Tuning a nanobody against a HIT domain protein

The target was a HIT domain-containing protein from Methanomicrobiales: MKKPCIFCSPKPDVVVFSNTHAYSRFDDYPVTPGHMLIIPFRHIRSYFEISENEQSALWDLVRLGKQHLDNTYHPEGFNIAINDGMVAGQTVMHLHIHLIPRYPGDLKDPKAWVHQVLNVSETMLEIKDKPPGEKM

The starting binder was a nanobody: QVQLQESGGGLVQPGGSLRLSCAASGSISSFIEMGWYRQAPGKQRELVAAILRNGNTFYADSVKGRFTISRDNAKNTVYLQMNSLKPEDTAVYYCTAREAGRGSAYWGQGTQVTVSS

Folding the sequences together gives this model.
């Protein structure tokens, strides 16, 4: 028996914005104040399986979410991320785009987010050891 | 159904200190974000400080180093310690909280802080 997907049938109280193919909500475990998720209504795991209409609908809500966050939280930057696949850190198998507002000094090292996601130092070492033409 | 009640506002001279309190009518342990906003006459409401459920804190640049947000889960209360107050800190201060699984936030009624000589 499969567990119900938490993103498939959002209660009205959760939804901040919606359009034909997608909705937005706040993350229950925010990285920063105002951390939002943008989520297609259809249960699809991967960004690479969405339709063109779904792609347009998702990014329309990212823009609307950014505008909303600018007016309410006044962040100075954003991280926009998709964890596509379990090995990339996806924990709910329903596509969601993270829209994460950033504030001055909220990271000790502004590159820490990129280093953690890309594992830059180990990836750089692996690239040097691999034949030309292979992915990192 | 959670109600937020601010207290501790008042009149203070420049350089002075105030401590604002926000008492919640229920447990705050499930809140994903609690914070303070302020609104001066004729200006838009702005975030002053926030504390997340993991304990991380965030501050507007204009208050960094002068204000400290904290919470006491046992007392269901969030605090804003305001030091080195300036006339530009004059505003109504609102406590806010967001509960997991909700798109809207709870708001208090506000408390006036006035900094003048």
């Amino acid at each position: 028996m499969k567990k119900p997907c938490i993103f498939c049938s959002p209660k009205p109280d959760v939804v901040v914005f919606s359009n034909t193919h997608a909705y937005s909500r706040f993350d229950d475990y925010p990285v920063t104040p105002g951390h939002m998720l943008i989520i297609p209504f259809r249960h699809i795991r991967s960004y690479f399986e969405i339709s063109e209409n779904e792609q347009s609908a998702l990014w329309d809500l990212v823009r609307l979410g950014k505008q909303h966050l600018d007016n309410t939280y006044h962040p100075e930057g954003f991280n926009i991320a998709i964890n596509d696949g379990m090995v990339a850190g996806q924990t709910v198998m329903h596509l969601h785009i993270h829209l994460i507002p950033r504030y001055p000094g909220d990271l000790k090292d502004p590159k820490a987010w990129v280093h953690q996601v890309l594992n830059v130092s180990e990836t750089m070492l692996e690239i040097k050891d691999k034949p030309p033409g292979e992915k990192m | 159904q959670v109600q937020l009640q601010e207290s501790g506002g008042g009149l203070v001279q420049p350089g002075g200190s105030l401590r604002l309190s926000c008492a919640a009518s229920g447990s705050i342990s499930s809140f994903i974000e609690m914070g303070w906003y302020r609104q001066a006459p004729g200006k838009q409401r702005e975030l002053v400080a926030a504390i997340l459920r993991n304990g991380n804190t965030f501050y507007a640049d204009s208050v960094k180093g002068r204000f400290t947000i904290s919470r006491d889960n046992a007392k269901n209360t969030v605090y804003l310690q305001m030091n080195s107050l300036k006339p530009e800190d004059t505003a109504v201060y609102y406590c806010t909280a967001r509960e997991a699984g909700r798109g809207s936030a709870y708001w208090g009624q506000g408390t006036q802080v006035t900094v003048s000589s």

Nothing here was measured; every structure and every effect on binding was predicted. Residues are numbered sequentially along each chain, not by an antibody scheme.

The nanobody began with all three of its binding loops, the CDRs, on the target. In CDR1, I32 lay against target D28 and P30, while E33 touched target P33 and hydrogen-bonded to target Y73. In CDR2, L52 and F58 covered the target loop at P30, T32 and P33. In CDR3, R98 rested on target F26 and hydrogen-bonded to target Y73, and the backbones of G101 and G103 bonded to target D28 and D13, respectively. Framework residues Y37 and K64 added hydrogen bonds to the target backbone. Each mutant was built from, and compared with, the best design so far, called the template.

1. Carrying R98F, G101L and G103Y, the binder formed a predicted interaction far weaker than the template's. It could not be placed reliably, so the new contacts were unknown. Phenylalanine cannot make arginine's hydrogen bond to target Y73, and bulky replacements for the glycines may have crowded CDR3, but no single substitution could be blamed.

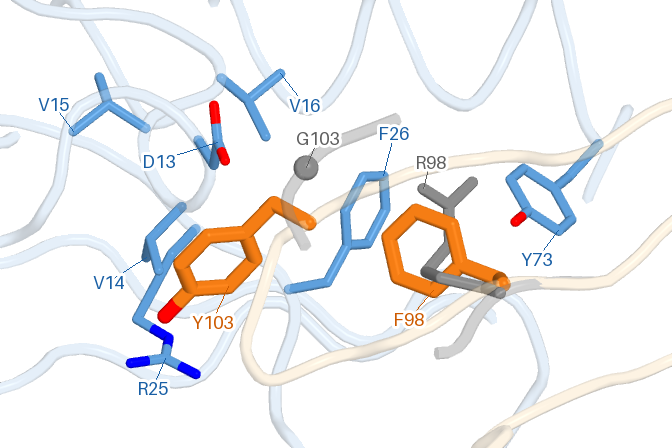
G103Y and R98F laid onto the template's pose near target D13, F26 and Y73, with old side chains gray, new ones orange and target residues blue. The close-ups each come from a single predicted structure, whose polar contacts are dashed; the text follows the consensus of the predictions, so the two can differ.

2. With E33Y and R98M present, the binder's predicted hold loosened. The new tyrosine kept glutamate's contacts with target P33 and Y73, while methionine stayed on target F26 without the hydrogen bond to Y73. Elsewhere, binder A50 left target P33, binder L52 left target P30, and the framework contacts changed, suggesting a less favorable seating. The template stood.

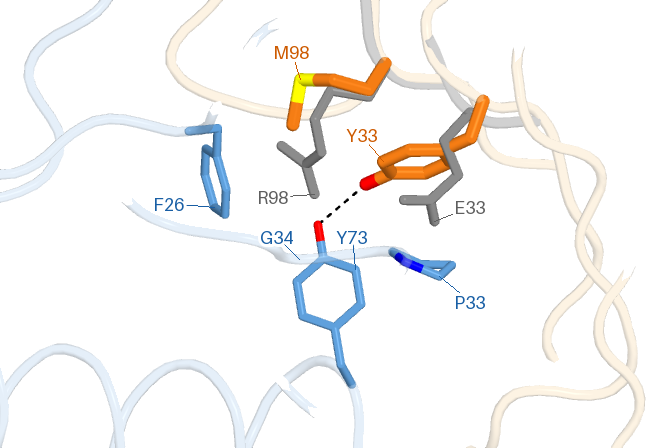
E33Y and R98M near target F26, P33 and Y73, with the old binder laid onto the new pose.

3. For G101A with S104R, the computed outcome against the template was negative. Alanine only grazed target D13 and V14, and the arginine found no lasting partner. The CDR3 backbone lost its hydrogen bonds to target D28 and D13, which new contacts outside that loop apparently did not repay. Neither substitution was kept.

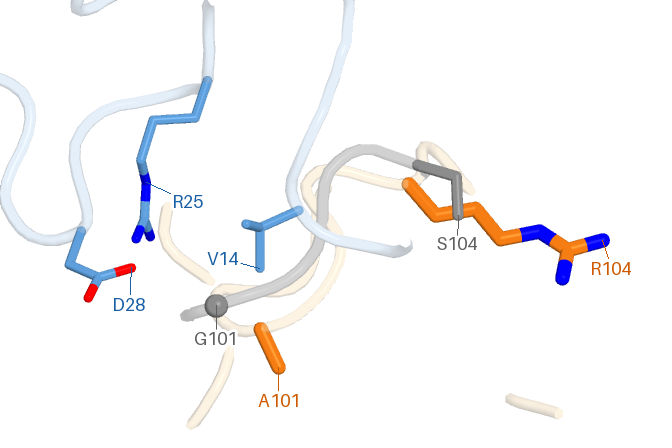
G101A and S104R with target V14, R25 and D28.

4. Carrying G101P alone, the binder was predicted to interact far more weakly than the template, and no dependable arrangement emerged. Glycine had bonded to target D28 through its backbone. Proline lacks an amide hydrogen and restricts backbone angles, and either feature could have disrupted that contact.

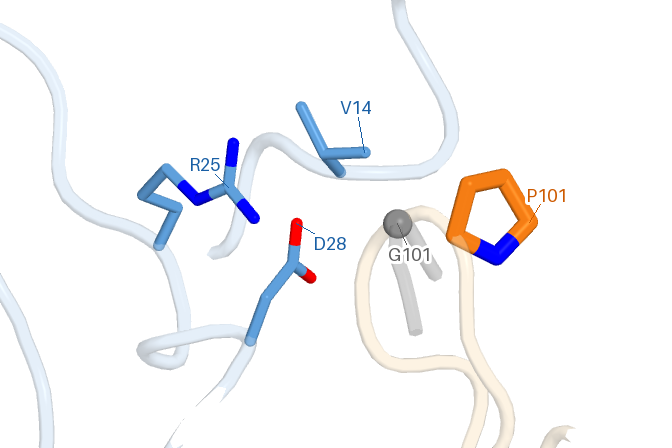
G101P with target V14, R25 and D28.

5. With G103K in place, the predicted hold stayed about the same. Lysine preserved the backbone hydrogen bond to target D13 and added packing against target D13, V15 and V16. The cost of ordering a long, flexible side chain may have cancelled that gain. The starting design remained the template.

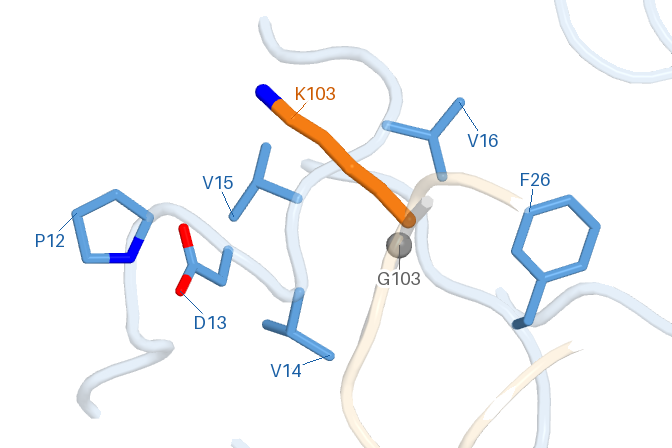
G103K with target D13, V15 and V16.

6. For I32V with N56S, the computed outcome was positive for binding, and this mutant became the template. The shorter valine kept target D28 but left P30, while binder position 56 in CDR2 had no steady partner before or after. Binder E33 gained a hydrogen bond to the backbone of target G34, and binder R98 lost its bond to target Y73. These exchanges did not clearly explain the gain.

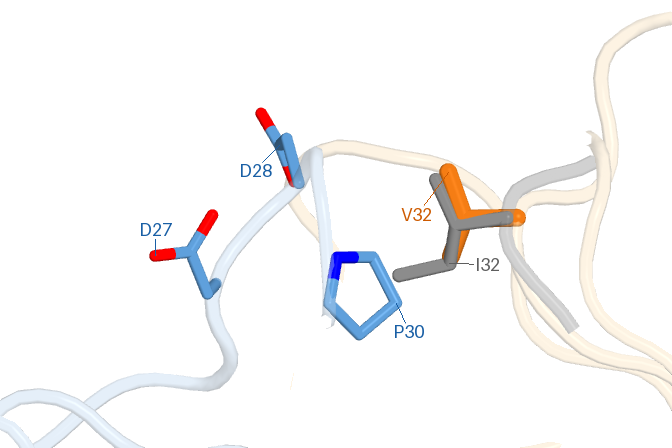
I32V with target D27, D28 and P30.

7. Carrying G103A, the binder formed a stronger predicted interaction than the template, and the substitution was kept. The backbone hydrogen bond to target D13 survived, and the new methyl group met target V16. Alanine probably supplied a little hydrophobic contact and steadied CDR3 without having a long side chain to immobilize.

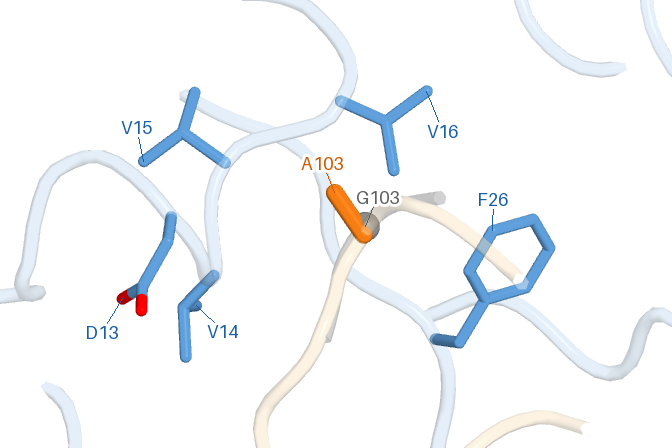
G103A with target D13, V16 and F26.

8. With F58A, R102T and A105P present, the predicted hold tightened, giving a new template. Alanine kept target P33 and Y103 but released T32 and D106. Threonine gave up the salt bridge that arginine had made with target D13, and binder position 105 remained out of steady contact. CDR1 lost some contacts, while framework L47 reached target T72 and framework K64 formed a salt bridge with target E76. The nanobody may have settled toward its framework face, though the separate contributions were unresolved.

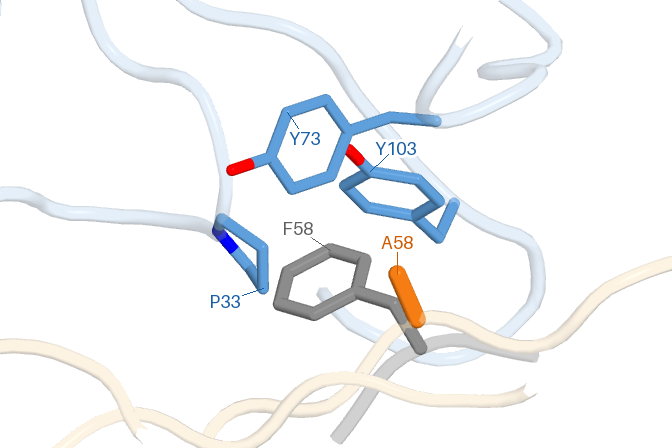
F58A near target P33, Y73 and Y103, with the old binder laid onto the new pose.

9. For E33Y alone, the computed outcome was strongly negative. Glutamate had leaned on target Y73 and hydrogen-bonded to it, whereas the mutant had no trustworthy placement. Tyrosine had made those contacts in mutant 2, so its fit probably depended on the surrounding residues, although that mutant had also fallen behind.

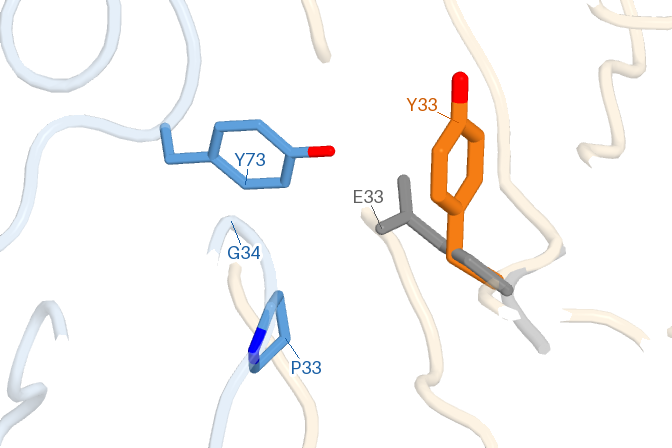
E33Y laid onto the template's pose near target P33, G34 and Y73.

10. Carrying S56N, A58Y and T102R, the binder had a far weaker predicted interaction than the template. Tyrosine bonded to the backbone of target V31 and touched target D106, replacing alanine's contacts with target P33 and Y103. The restored asparagine and arginine made little or no contact. Despite gains in CDR1 and CDR3, the framework links to target T72 and E76 disappeared, suggesting that the template's seating mattered more than extra hydrogen bonds.

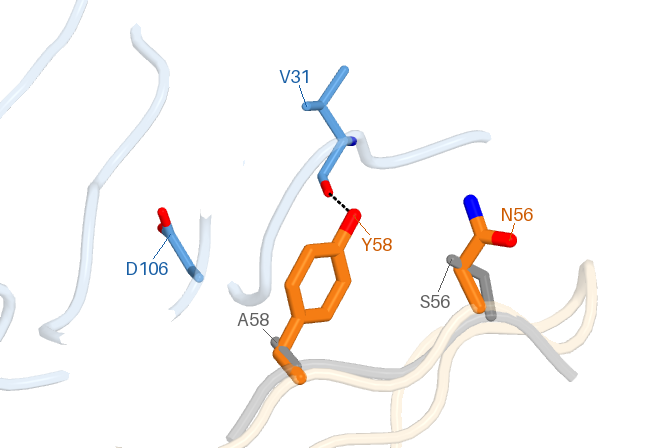
A58Y and S56N near target V31 and D106, with the old binder laid onto the new pose.

11. With E33W present, the predicted hold loosened greatly, and the binder's position became uncertain. Tryptophan is much larger than glutamate and has no carboxylate to accept a hydrogen bond from target Y73. Together with mutant 9, this suggested that the template had little tolerance for an aromatic ring here.

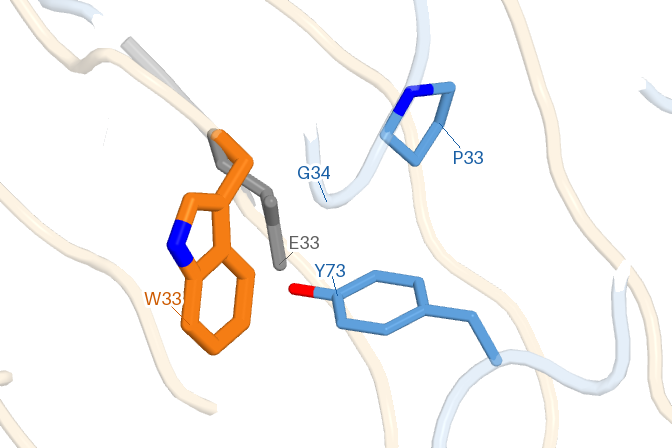
E33W laid onto the template's pose near target P33, G34 and Y73.

12. For L52Y, N54Y and G101D, the computed outcome was strongly negative, with no reliable complex to inspect. Leucine had fitted against target P30, T32 and P33, with the asparagine at the edge of that loop. The tyrosines may have crowded it, or the aspartate may have been repelled by target D28. The template was retained.

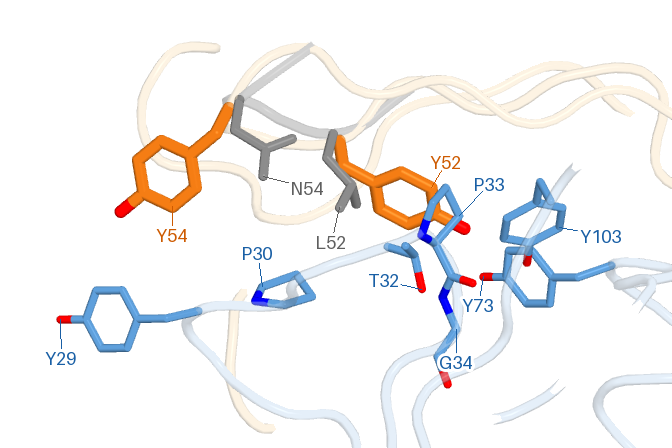
L52Y and N54Y laid onto the template's pose near target P30, T32 and P33.

13. Carrying S56G, A58F and T102R, the binder formed a weaker predicted interaction than the template. Glycine lost serine's faint contacts, but phenylalanine regained target T32 and D106, arginine recovered its salt bridge with target D13, and CDR1 contacts returned. As in mutant 10, however, binder L47 and K64 let go of target T72 and E76. The arrangement that engaged these framework residues again appeared to be preferred.

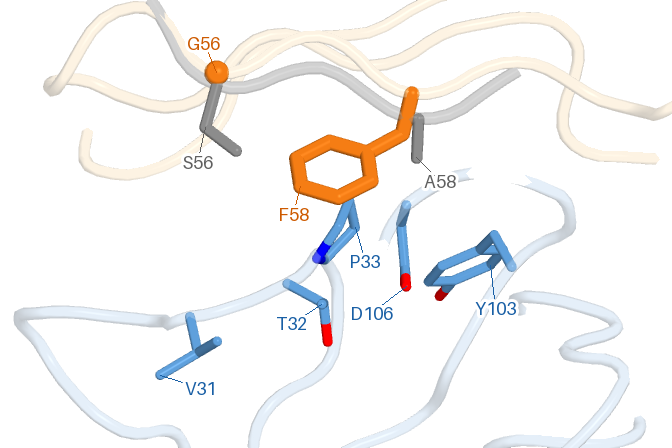
A58F and S56G near target T32, P33, Y103 and D106, with the old binder laid onto the new pose.

14. With S56L and A103L in place, the predicted hold loosened sharply. Binder L56 lay against target T32 and D106. Binder L103 kept alanine's contacts and added target V14 and F26, while binder V32 lost the contact with target P30 that it had regained in this template. The contacts did not explain so large a drop. Strain was possible, though the long lysine at binder position 103 had been tolerated in mutant 5.

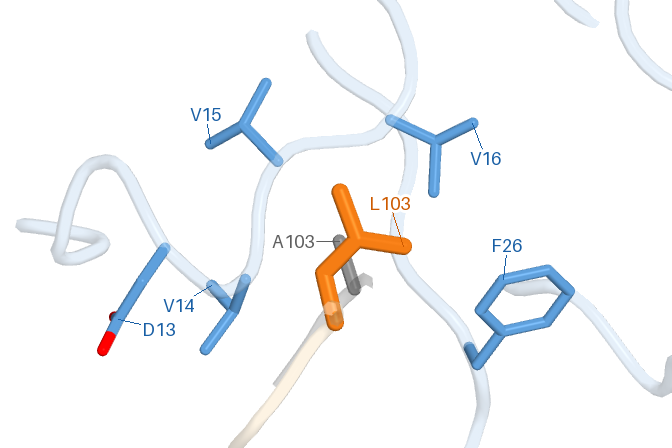
A103L with target D13, V14, V16 and F26.

15. For L52M, N54F and Y59T, the computed outcome against the template was strongly negative. Methionine touched the same target residues as leucine, phenylalanine lost asparagine's light touch on target P30 and V31, and binder position 59 still had no steady partner. So little changed at the interface that the cause may have lain in the shape or stability of CDR2.

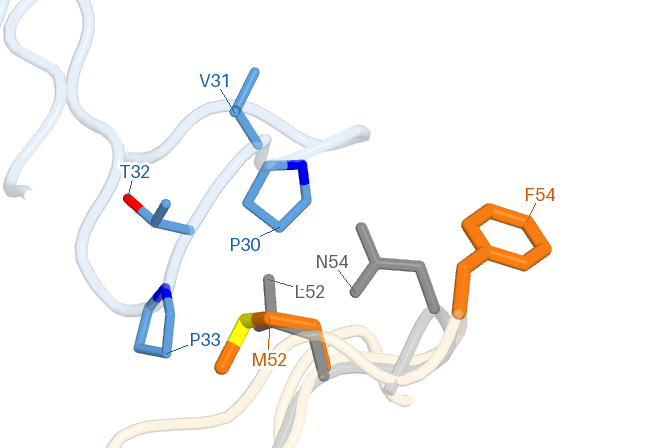
L52M and N54F with target P30, V31, T32 and P33.

16. Carrying S29L, the binder was predicted to interact far more weakly than the template. Neither serine nor leucine at this CDR1 position made lasting contact with the target, so the contacts offered no explanation. Replacing a small polar residue with a larger hydrophobic one may have altered the loop's preferred shape.

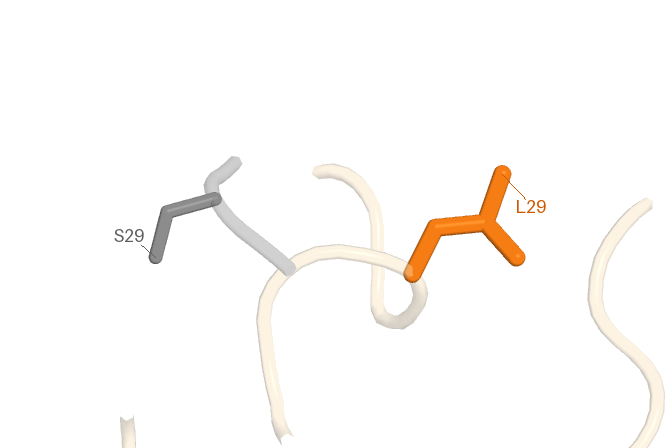
S29L with the old binder laid onto the new pose and no target residue near enough to draw.

17. With A100R and G101R present, the predicted hold loosened. Binder R100 kept target D28 and reached Y29, while binder R101 retained the backbone hydrogen bond to target D28 and added a salt bridge to it. Binder N54 also bonded to the backbone of target V31. Ordering and desolvating adjacent arginines, or losing glycine's flexibility, may have cost more than these contacts returned. The template stayed unchanged.

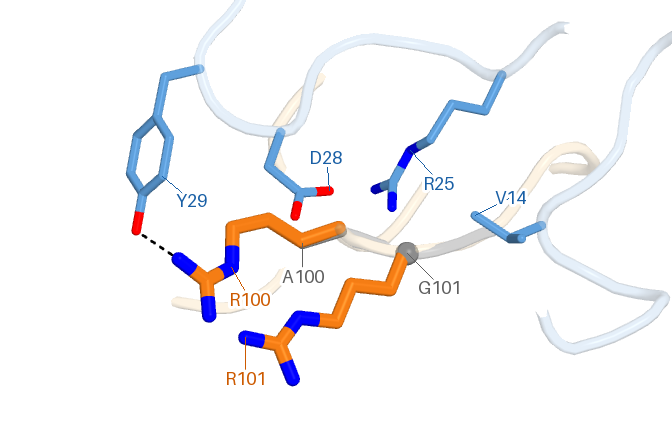
A100R and G101R with target R25, D28 and Y29.

The best design was mutant 8, which carried I32V, N56S, F58A, R102T, G103A and A105P and was predicted to bind far better than the start. Its sequence was: QVQLQESGGGLVQPGGSLRLSCAASGSISSFVEMGWYRQAPGKQRELVAAILRNGSTAYADSVKGRFTISRDNAKNTVYLQMNSLKPEDTAVYYCTAREAGTASPYWGQGTQVTVSS

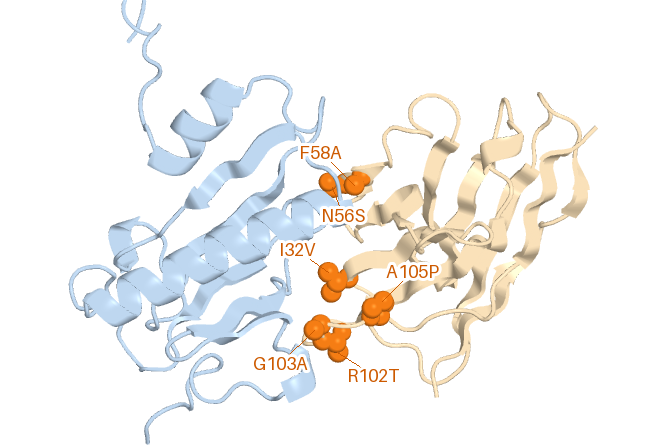
The whole final complex, with the target pale blue, the binder pale orange and side chains that differ from the start as orange spheres.

The predictions favored a binder that met this target with both its loops and its framework. Glutamate at binder position 33 hydrogen-bonded to target Y73, and the aliphatic side chains of binder V32, L52 and A58 covered the target loop from P30 to P33. In the framework, hydrophobic L47 lay on target T72 and Y73, and positively charged K64 paired with target E76, an arrangement that accompanied small residues at binder positions 58 and 102. In CDR3, R98 rested on target F26 and A100 on target D28, while glycine at 101 and alanine at 103 presented their backbones to target D28 and D13. That alanine, also touching target V16, was the only substitution predicted to help on its own.

The predictions disfavored aromatic rings at binder position 33, proline at 101 and leucine at 29. Every other replacement of binder G101, every replacement of L52 or R98, and each return to a ring at 58 also fared worse, although these came only in combinations. Overall, they favored compact side chains and preserved backbone hydrogen bonds over added bulk, even when that bulk brought new contacts.